# Substitutions in a minibinder against a Cetobacterium protein

The target is a nucleotidyltransferase domain-containing protein from Cetobacterium.

Target sequence: MLTREELLKSLKDNKEKLEMLGAFKIGIFGSYAKGTATEDSDIDILLELNPEGDIYGNYCNVKYFLEELYNKKVDLLTTSHFRRNYKTELAKKHNEIIQKKIMASVIYI

Starting binder sequence: GVEVTLDLKNGKILIIRIRLDSKEEKLEAQYELAKSFVEELKDKVDLEIKEFKLEGNIITIKLSADGKITEKEIRAIEFFLSQMKKILEEVED

Folding the sequences together gives this model.
Amino acid sequence: MLTREELLKSLKDNKEKLEMLGAFKIGIFGSYAKGTATEDSDIDILLELNPEGDIYGNYCNVKYFLEELYNKKVDLLTTSHFRRNYKTELAKKHNEIIQKKIMASVIYI
Amino acid sequence: GVEVTLDLKNGKILIIRIRLDSKEEKLEAQYELAKSFVEELKDKVDLEIKEFKLEGNIITIKLSADGKITEKEIRAIEFFLSQMKKILEEVED
């Protein structure tokens, strides 16, 4: 089973390739970052993409590259969602809760 | 978890259904978050919102285009849905 430490090392070793695919900043979160992953766990990646590029294409390229590399499903969450202008207090509250939860576990490479 | 299905009708109408598995107070938060995603999607893809509602634990979104929905537009929609799905799942937890 892929470990947190192996995942972080692999991502760091591939950092230049990921940057060429459009990734400005990459971290892991969720079960792998917390050290609680199982064989059934997806790999959760927090991704900041180059805003001046082909954002959707770069998202897909990073996702495919990582899924092929690890032979596992990779969930990419882009950081732009935390900066979205939520119009209601309920949406703002939950956006803050979600952001704090993810940032509490995130480990950047 | 959160399940998302996408139906394309006659190349012009998209029906998106989001099944949520959350308590009532979280359902309202998930609905409001989904609204933010759809508003951004509308600005990026030339689509008209025909229906957007929460009934029970299912959000239904109906979008229509003037012409044929292009492959580029479908890829943009899939991107936004994947991001929305992940965010809505974080609310459940």
């Amino acid at each position: 089973m892929l470990t947190r430490e192996e995942l972080l090392k692999s991502l760091k070793d591939n950092k230049e390739k990921l940057e060429m695919l459009g990734a400005f900043k990459i971290g892991i979160f969720g079960s792998y970052a917390k050290g609680t992953a199982t064989e059934d766990s997806d790999i959760d990646i927090l991704l900041e993409l180059n805003p001046e590029g082909d954002i959707y294409g770069n998202y897909c390229n990073v996702k495919y590259f990582l899924e092929e590399l690890y032979n596992k499903k990779v969930d990419l969450l882009t950081t732009s969602h935390f900066r979205r202008n939520y119009k209601t207090e309920l949406a703002k509250k939950h956006n803050e809760i979600i952001q704090k939860k993810i940032m509490a576990s995130v480990i950047y490479i | 978890g959160v399940e998302v299905t996408l139906d394309l009708k006659n190349g012009k109408i998209l029906i998106i259904r989001i099944r949520l598995d959350s308590k009532e107070e979280k359902l309202e938060a998930q609905y409001e978050l989904a609204k933010s995603f759809v508003e951004e999607l509308k600005d990026k893809v030339d689509l008209e919102i025909k229906e957007f509602k929460l009934e029970g634990n299912i959000i239904t979104i109906k979008l229509s285009a003037d012409g044929k929905i292009t492959e580029k537009e479908i890829r943009a929609i899939e991107f936004f849905l994947s991001q929305m799905k992940k965010i809505l799942e974080e609310v459940e937890d």

Nothing here is measured: all structures and effects on binding are a model's predictions.

## Round 1: Ser36Asp/Glu40Asp

Ser36Asp/Glu40Asp, in the binder's first helix, leaves predicted binding about the same. Asp36 keeps serine's contact with target Tyr86 and adds hydrogen bonds involving backbone atoms at target Arg84 and Lys87. Asp40, though shorter than glutamate, preserves the salt bridge to that arginine. The added contacts bring no evident net benefit, so the starting design remains the incumbent, the best so far.

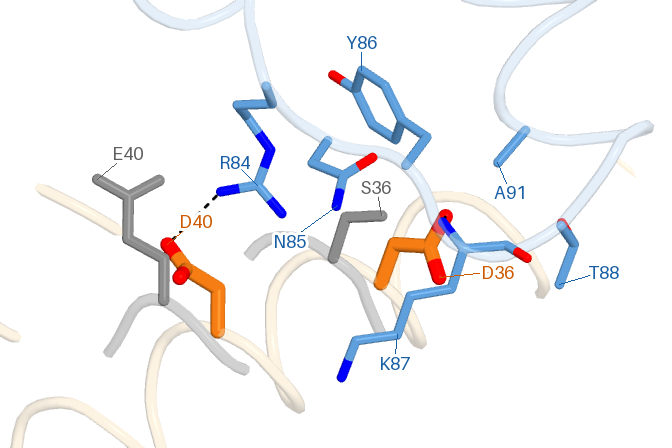
Ser36Asp/Glu40Asp near target Arg84, Tyr86 and Lys87, with old side chains gray, new ones orange and target residues blue. Dashes in these pictures mark polar contacts in a single prediction; the text follows the consensus of the predictions, so the two can differ.

## Round 2: Phe37Trp

With Phe37Trp, the design is neither a better nor a poorer predicted binder. The phenylalanine, on the first helix, rests against target Arg84, whereas the larger indole meets target His81. One contact seems to replace another of similar worth, and Phe37 stays.

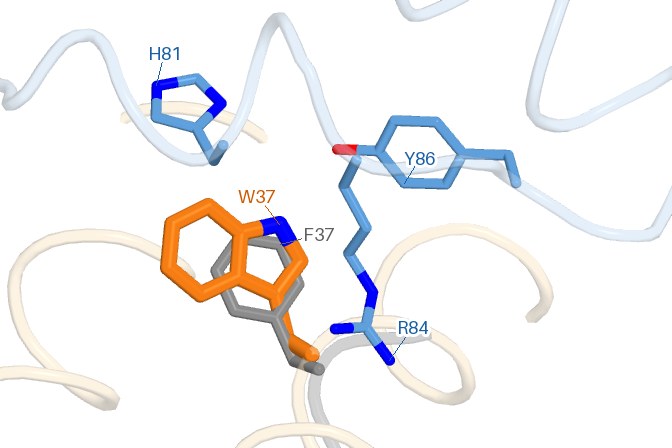
Phe37Trp beside target His81, Arg84 and Tyr86.

## Round 3: Glu32Asp

Glu32Asp gives a predicted binder comparable to the incumbent. Glu32, on the first helix, only grazes target Thr88 and Ala91, while aspartate hydrogen-bonds to the threonine. Polar groups must give up water to pair, which may cancel the gain. The substitution is not kept.

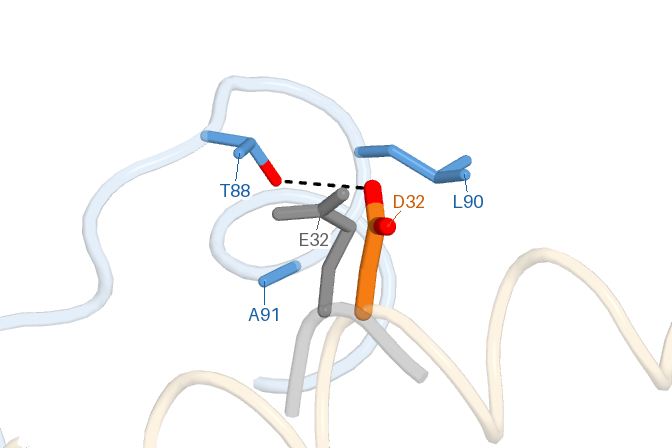
Glu32Asp with target Thr88, Leu90 and Ala91.

## Round 4: Lys44Glu

The charge reversal Lys44Glu makes a better predicted binder and is carried forward. Lysine at this first-helix position has no lasting partner on the target, but glutamate lies against target Tyr56 and hydrogen-bonds to it. Binder Phe80 now meets the same tyrosine, although binder Ile87 loses target His81. A carboxylate is a good acceptor for a phenolic hydroxyl, so fuller engagement of the tyrosine plausibly explains the gain.

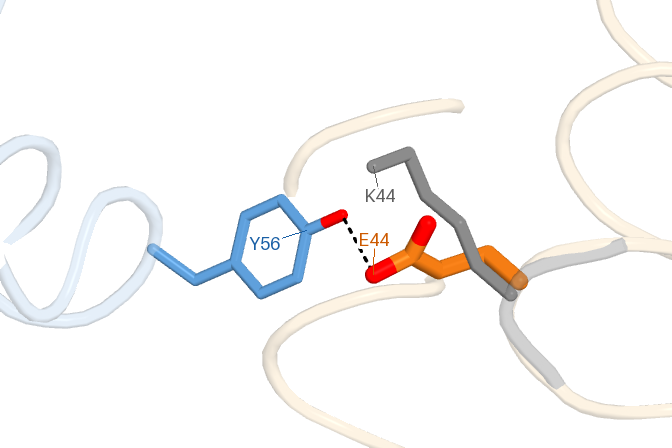
Lys44Glu next to target Tyr56.

## Round 5: Ala76Lys/Phe80Trp

On the binder's second helix, Ala76Lys/Phe80Trp produces no appreciable change in predicted binding. Lys76 touches target Tyr56 as alanine does, while the ring at binder position 80 exchanges that tyrosine for target Arg84. The extra bulk appears to redistribute contact without improving it, and the incumbent stands.

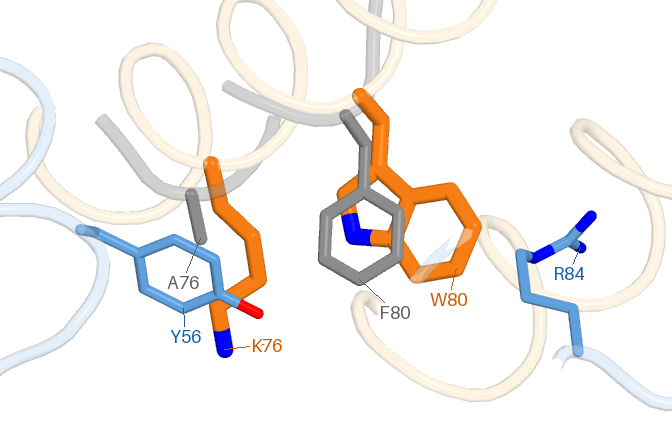
Ala76Lys/Phe80Trp with target Tyr56 and Arg84.

## Round 6: Ser36Glu/Phe79Tyr

Ser36Glu/Phe79Tyr yields a better predicted binder, which becomes the incumbent. Where serine meets only target Tyr86, Glu36 also engages target Lys87 and Arg84, forming a salt bridge with the arginine that Asp36 lacks in round 1. On the second helix, Tyr79 retains the ring's contacts with target Tyr56, Tyr59 and Thr78 and adds hydrogen bonds to target Thr78 and Ser80.

Both substitutions add polar partners while preserving packing. Either glutamate's reach or tyrosine's hydroxyl could be responsible, and this round cannot separate them.

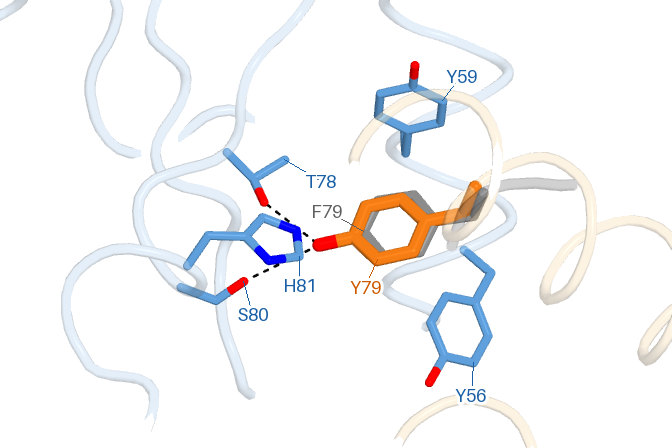
Phe79Tyr among target Tyr56, Tyr59, Thr78 and Ser80.

## Round 7: Gln83Asn/Ile87Tyr/Glu90Met

The design with Gln83Asn/Ile87Tyr/Glu90Met is a far better predicted binder, and all three second-helix substitutions are kept. Asn83 holds on to target Thr78 but gives up glutamine's hydrogen bonds to target His81 and the Leu76 backbone. Tyr87, like isoleucine, sits against target Leu77 and Ile98, and it extends to hydrogen-bond with target Asn95 and the His81 backbone. Met90 gives up a salt bridge to target Lys101 but stays against that residue and Ile98, adding target Ile102.

Elsewhere, binder Glu78 gains contact with target Cys60, and binder Ser82 loses a hydrogen bond to target Tyr59. Fuller coverage of the target's aliphatic patch, with new polar anchors beside it, may outweigh the losses, though the credit belongs to the set.

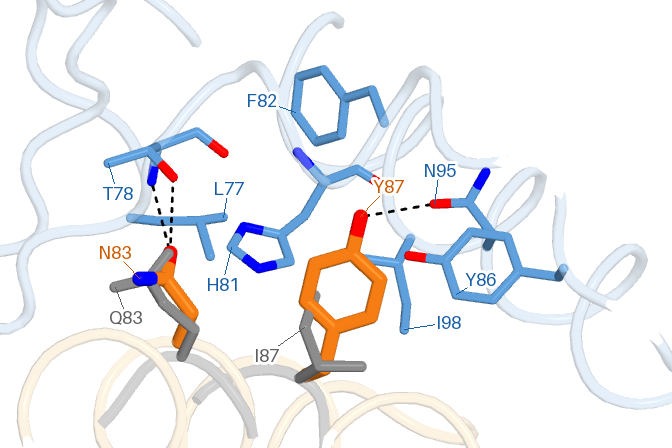
Gln83Asn/Ile87Tyr with target Leu77, Thr78, His81, Asn95 and Ile98.

## Round 8: Phe37Leu/Glu40Gly/Glu78Asp

Phe37Leu/Glu40Gly/Glu78Asp results in a far poorer predicted binder and is discarded. Leu37 still meets target His81 and adds Tyr86, but Gly40 has no side chain to pair with target Arg84. On the second helix, Asp78 loses glutamate's contact with target Cys60 and its hydrogen bond to target Tyr64. Binder Tyr87 also loses its bond to the target backbone. Shortening or removing the acids is a likely cost, and glycine may destabilize the helix too.

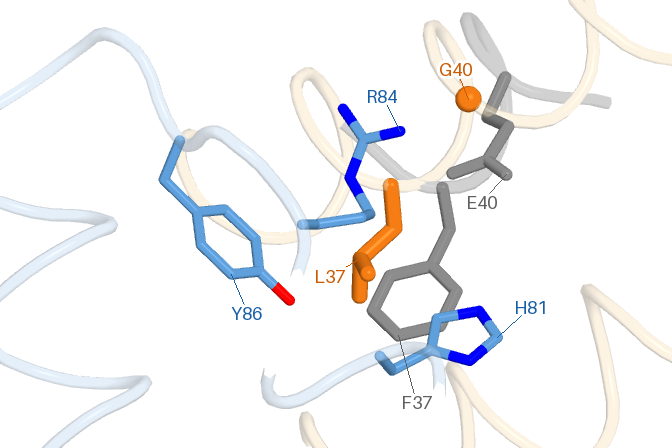
Phe37Leu/Glu40Gly near target His81, Arg84 and Tyr86.

## Round 9: Glu32His/Leu33Met/Glu40Asp

Predicted binding holds roughly steady with Glu32His/Leu33Met/Glu40Asp, so the incumbent is unchanged. Binder position 32 trades target Leu90 for Thr88. Its neighbor Met33 reaches beyond leucine's partner, target Ala91, to target Tyr86, His94 and Asn95, and Asp40 again keeps the salt bridge to target Arg84. Binder Glu36, however, loses its hold on target Ala91 and the Thr88 backbone, so gains and losses may balance.

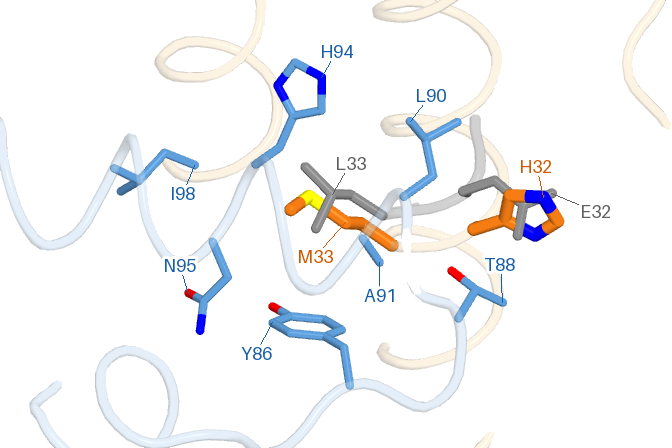
Glu32His/Leu33Met with target Tyr86, Thr88, Leu90, Ala91 and His94.

## Round 10: Arg75Gln/Ala76Tyr/Glu78Tyr

Arg75Gln/Ala76Tyr/Glu78Tyr makes the design a much poorer predicted binder and is dropped. The substituted second-helix residues all still touch the target: Gln75 keeps target Tyr56 and Cys60, Tyr76 keeps target Tyr56, and Tyr78 exchanges target Tyr64 for Tyr59 and Lys63.

Yet binder Glu44 and Phe80 both lose target Tyr56, undoing the contacts gained in round 4. A bulky ring at binder position 76 may crowd them out, although that substitution is not tested alone.

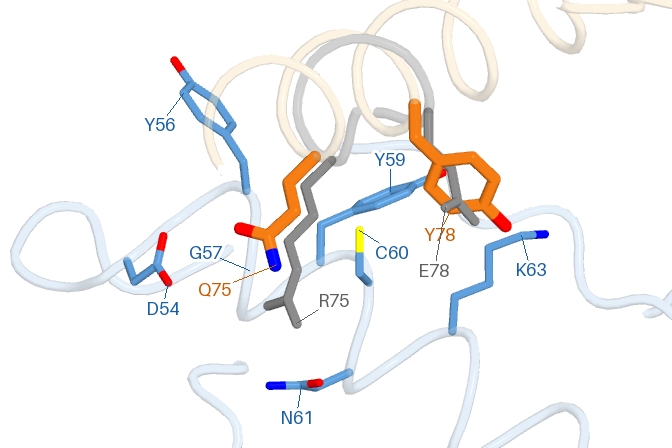
Arg75Gln/Glu78Tyr beside target Tyr56, Tyr59, Cys60 and Lys63.

## Round 11: Glu32Asp/Phe37Tyr/Arg75Gln

With Glu32Asp/Phe37Tyr/Arg75Gln, the design is a poorer predicted binder than the incumbent, which stays. Tyr37 adds target Arg84 to its His81 contact, and Gln75 retains arginine's partners. Asp32, however, no longer reaches target Leu90. Binder Glu28 and Ala29 lose that leucine too, and the alanine also parts from target His94.

New salt bridges elsewhere apparently fail to make up for this looser packing. Since Glu32Asp alone is neutral in round 3, any harm from it would have to depend on context.

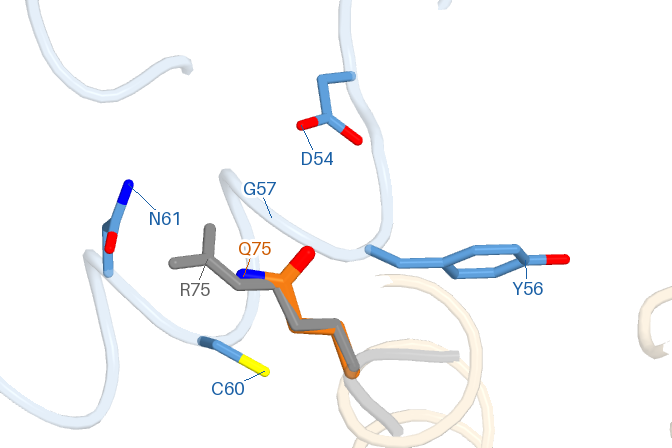
Arg75Gln with target Asp54, Tyr56 and Cys60.

## Round 12: Ala29Ile/Arg75Asn/Phe80Tyr

From Ala29Ile/Arg75Asn/Phe80Tyr comes a better predicted binder, the new incumbent. Ile29 offers more nonpolar surface to alanine's partners, target Leu90 and His94, though binder Glu28 slips off the leucine. Asn75 keeps target Tyr56 and Cys60 and adds Gly57. Tyr80 stays against target Tyr56, now hydrogen-bonds to it, and also touches target His81. As in round 6, a hydroxyl is added without sacrificing ring packing, but its share of the gain is unknown.

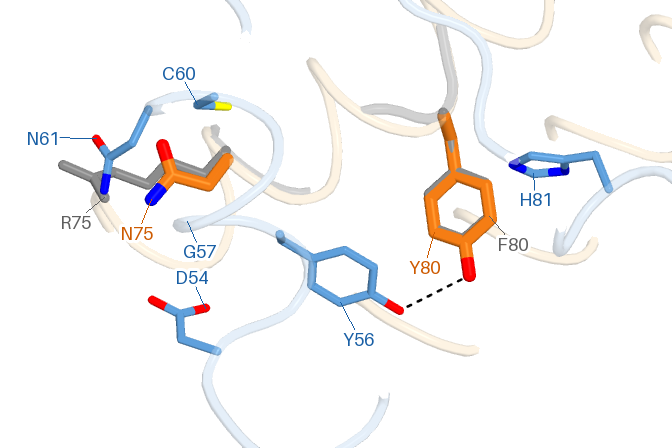
Arg75Asn/Phe80Tyr near target Tyr56, Gly57, Cys60 and His81.

## Round 13: Glu28Tyr/Leu33Lys/Glu40Ala

The first-helix combination Glu28Tyr/Leu33Lys/Glu40Ala gives a far poorer predicted binder and is not retained. Tyr28 settles on target Leu90, which glutamate only skims. Lys33 replaces leucine's packing against target Ala91 with a hydrogen bond to its backbone and touches target Tyr86 and His94. Ala40 cannot form the salt bridge to target Arg84, and binder Tyr87 loses its bond to the target His81 backbone.

These last losses echo round 8, suggesting that the acid at position 40 matters. Placing lysine's charge at a leucine site may also be costly.

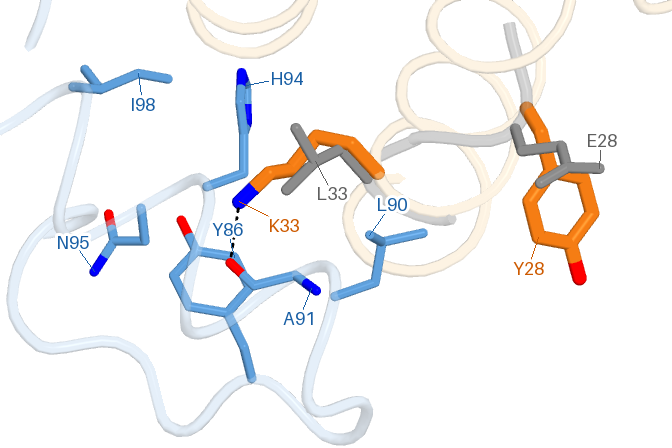
Glu28Tyr/Leu33Lys among target Tyr86, Leu90, Ala91 and His94.

## Round 14: Glu36Asn/Phe37Leu/Glu89Asn

Glu36Asn/Phe37Leu/Glu89Asn produces a poorer predicted binder, leaving the incumbent in place. Neutral Asn36 keeps target Tyr86 and the Lys87 backbone but loses glutamate's other contacts, including the salt bridge to target Arg84. Leu37 meets target His81 as phenylalanine does. On the second helix, Asn89 removes a negative charge near target Asp75, which should ease repulsion. Any relief seems outweighed by the losses at position 36 and the broken hydrogen bond between binder Tyr80 and target Tyr56.

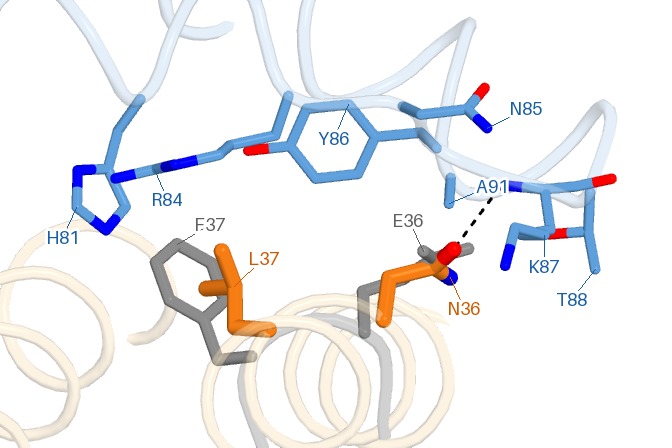
Glu36Asn/Phe37Leu with target His81, Arg84, Tyr86 and Lys87.

## Round 15: Ile29Val

After Ile29Val, the design is about as good a predicted binder as before. Valine is a carbon smaller but still reaches target Leu90 and His94, suggesting that either branched side chain covers this patch adequately. The incumbent keeps Ile29.

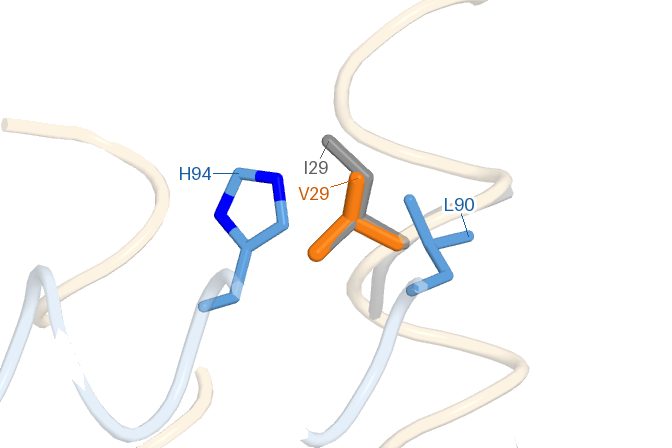
Ile29Val against target Leu90 and His94.

## Round 16: Ala76Lys

Ala76Lys on its own has little effect on predicted binding and is not adopted. Lysine touches target Tyr56 as alanine does. Binder Glu44 loses its packing against that tyrosine but retains the hydrogen bond, which may help explain why this round is milder than round 10.

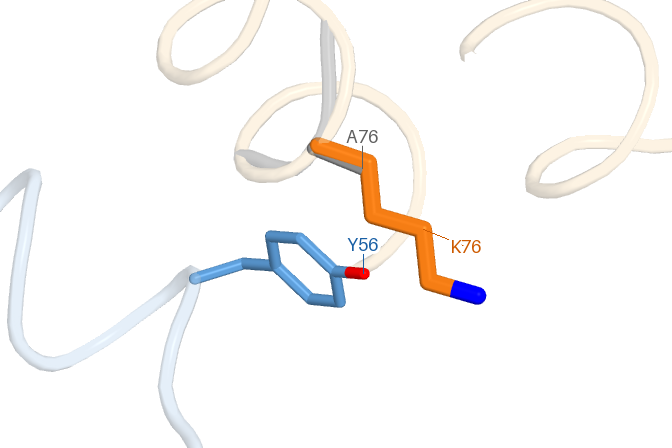
Ala76Lys beside target Tyr56.

## The final design

The best design is the incumbent from round 12, a far better predicted binder than the start, with a confidently modelled interface. It carries Ala29Ile/Ser36Glu/Lys44Glu/Arg75Asn/Phe79Tyr/Phe80Tyr/Gln83Asn/Ile87Tyr/Glu90Met.

Final binder sequence: GVEVTLDLKNGKILIIRIRLDSKEEKLEIQYELAKEFVEELKDEVDLEIKEFKLEGNIITIKLSADGKITEKEINAIEYYLSNMKKYLEMVED

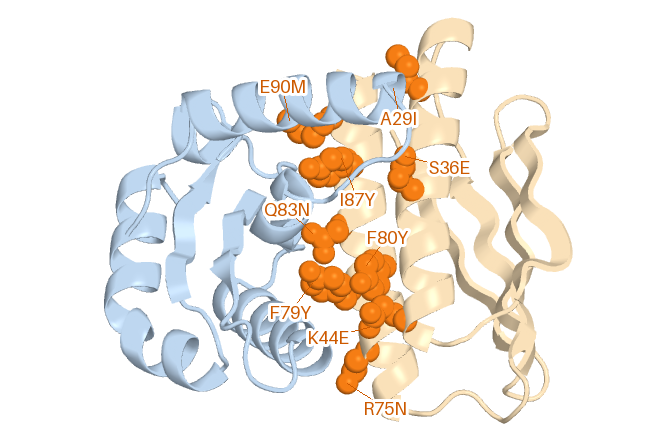
The final complex, with the target pale blue, the binder pale orange and side chains that differ from the start as orange spheres.

## What this target wants from a binder

On the binder's first helix, the predictions favor acids: Glu36 and either glutamate or aspartate at 40 for target Arg84, and Glu44 for target Tyr56. Isoleucine or valine at binder position 29 suits target Leu90 and His94.

On the second helix, they favor tyrosines that both pack and hydrogen-bond: Tyr79 bonding to target Thr78 and Ser80, Tyr80 to target Tyr56, and Tyr87 to target His81 and Asn95. Compact asparagines fit at binder positions 75 and 83, and nonpolar Met90 covers target Ile98 and Ile102. Of the retained substitutions, only Lys44Glu is tested alone, so the others are supported as combinations.

The predictions disfavor combinations that remove the acid at binder position 36 or 40, put lysine at 33, or place bulky rings at 76 and 78. They favor new contacts that leave the binder's existing hold on target Tyr56, Arg84 and Leu90 largely intact.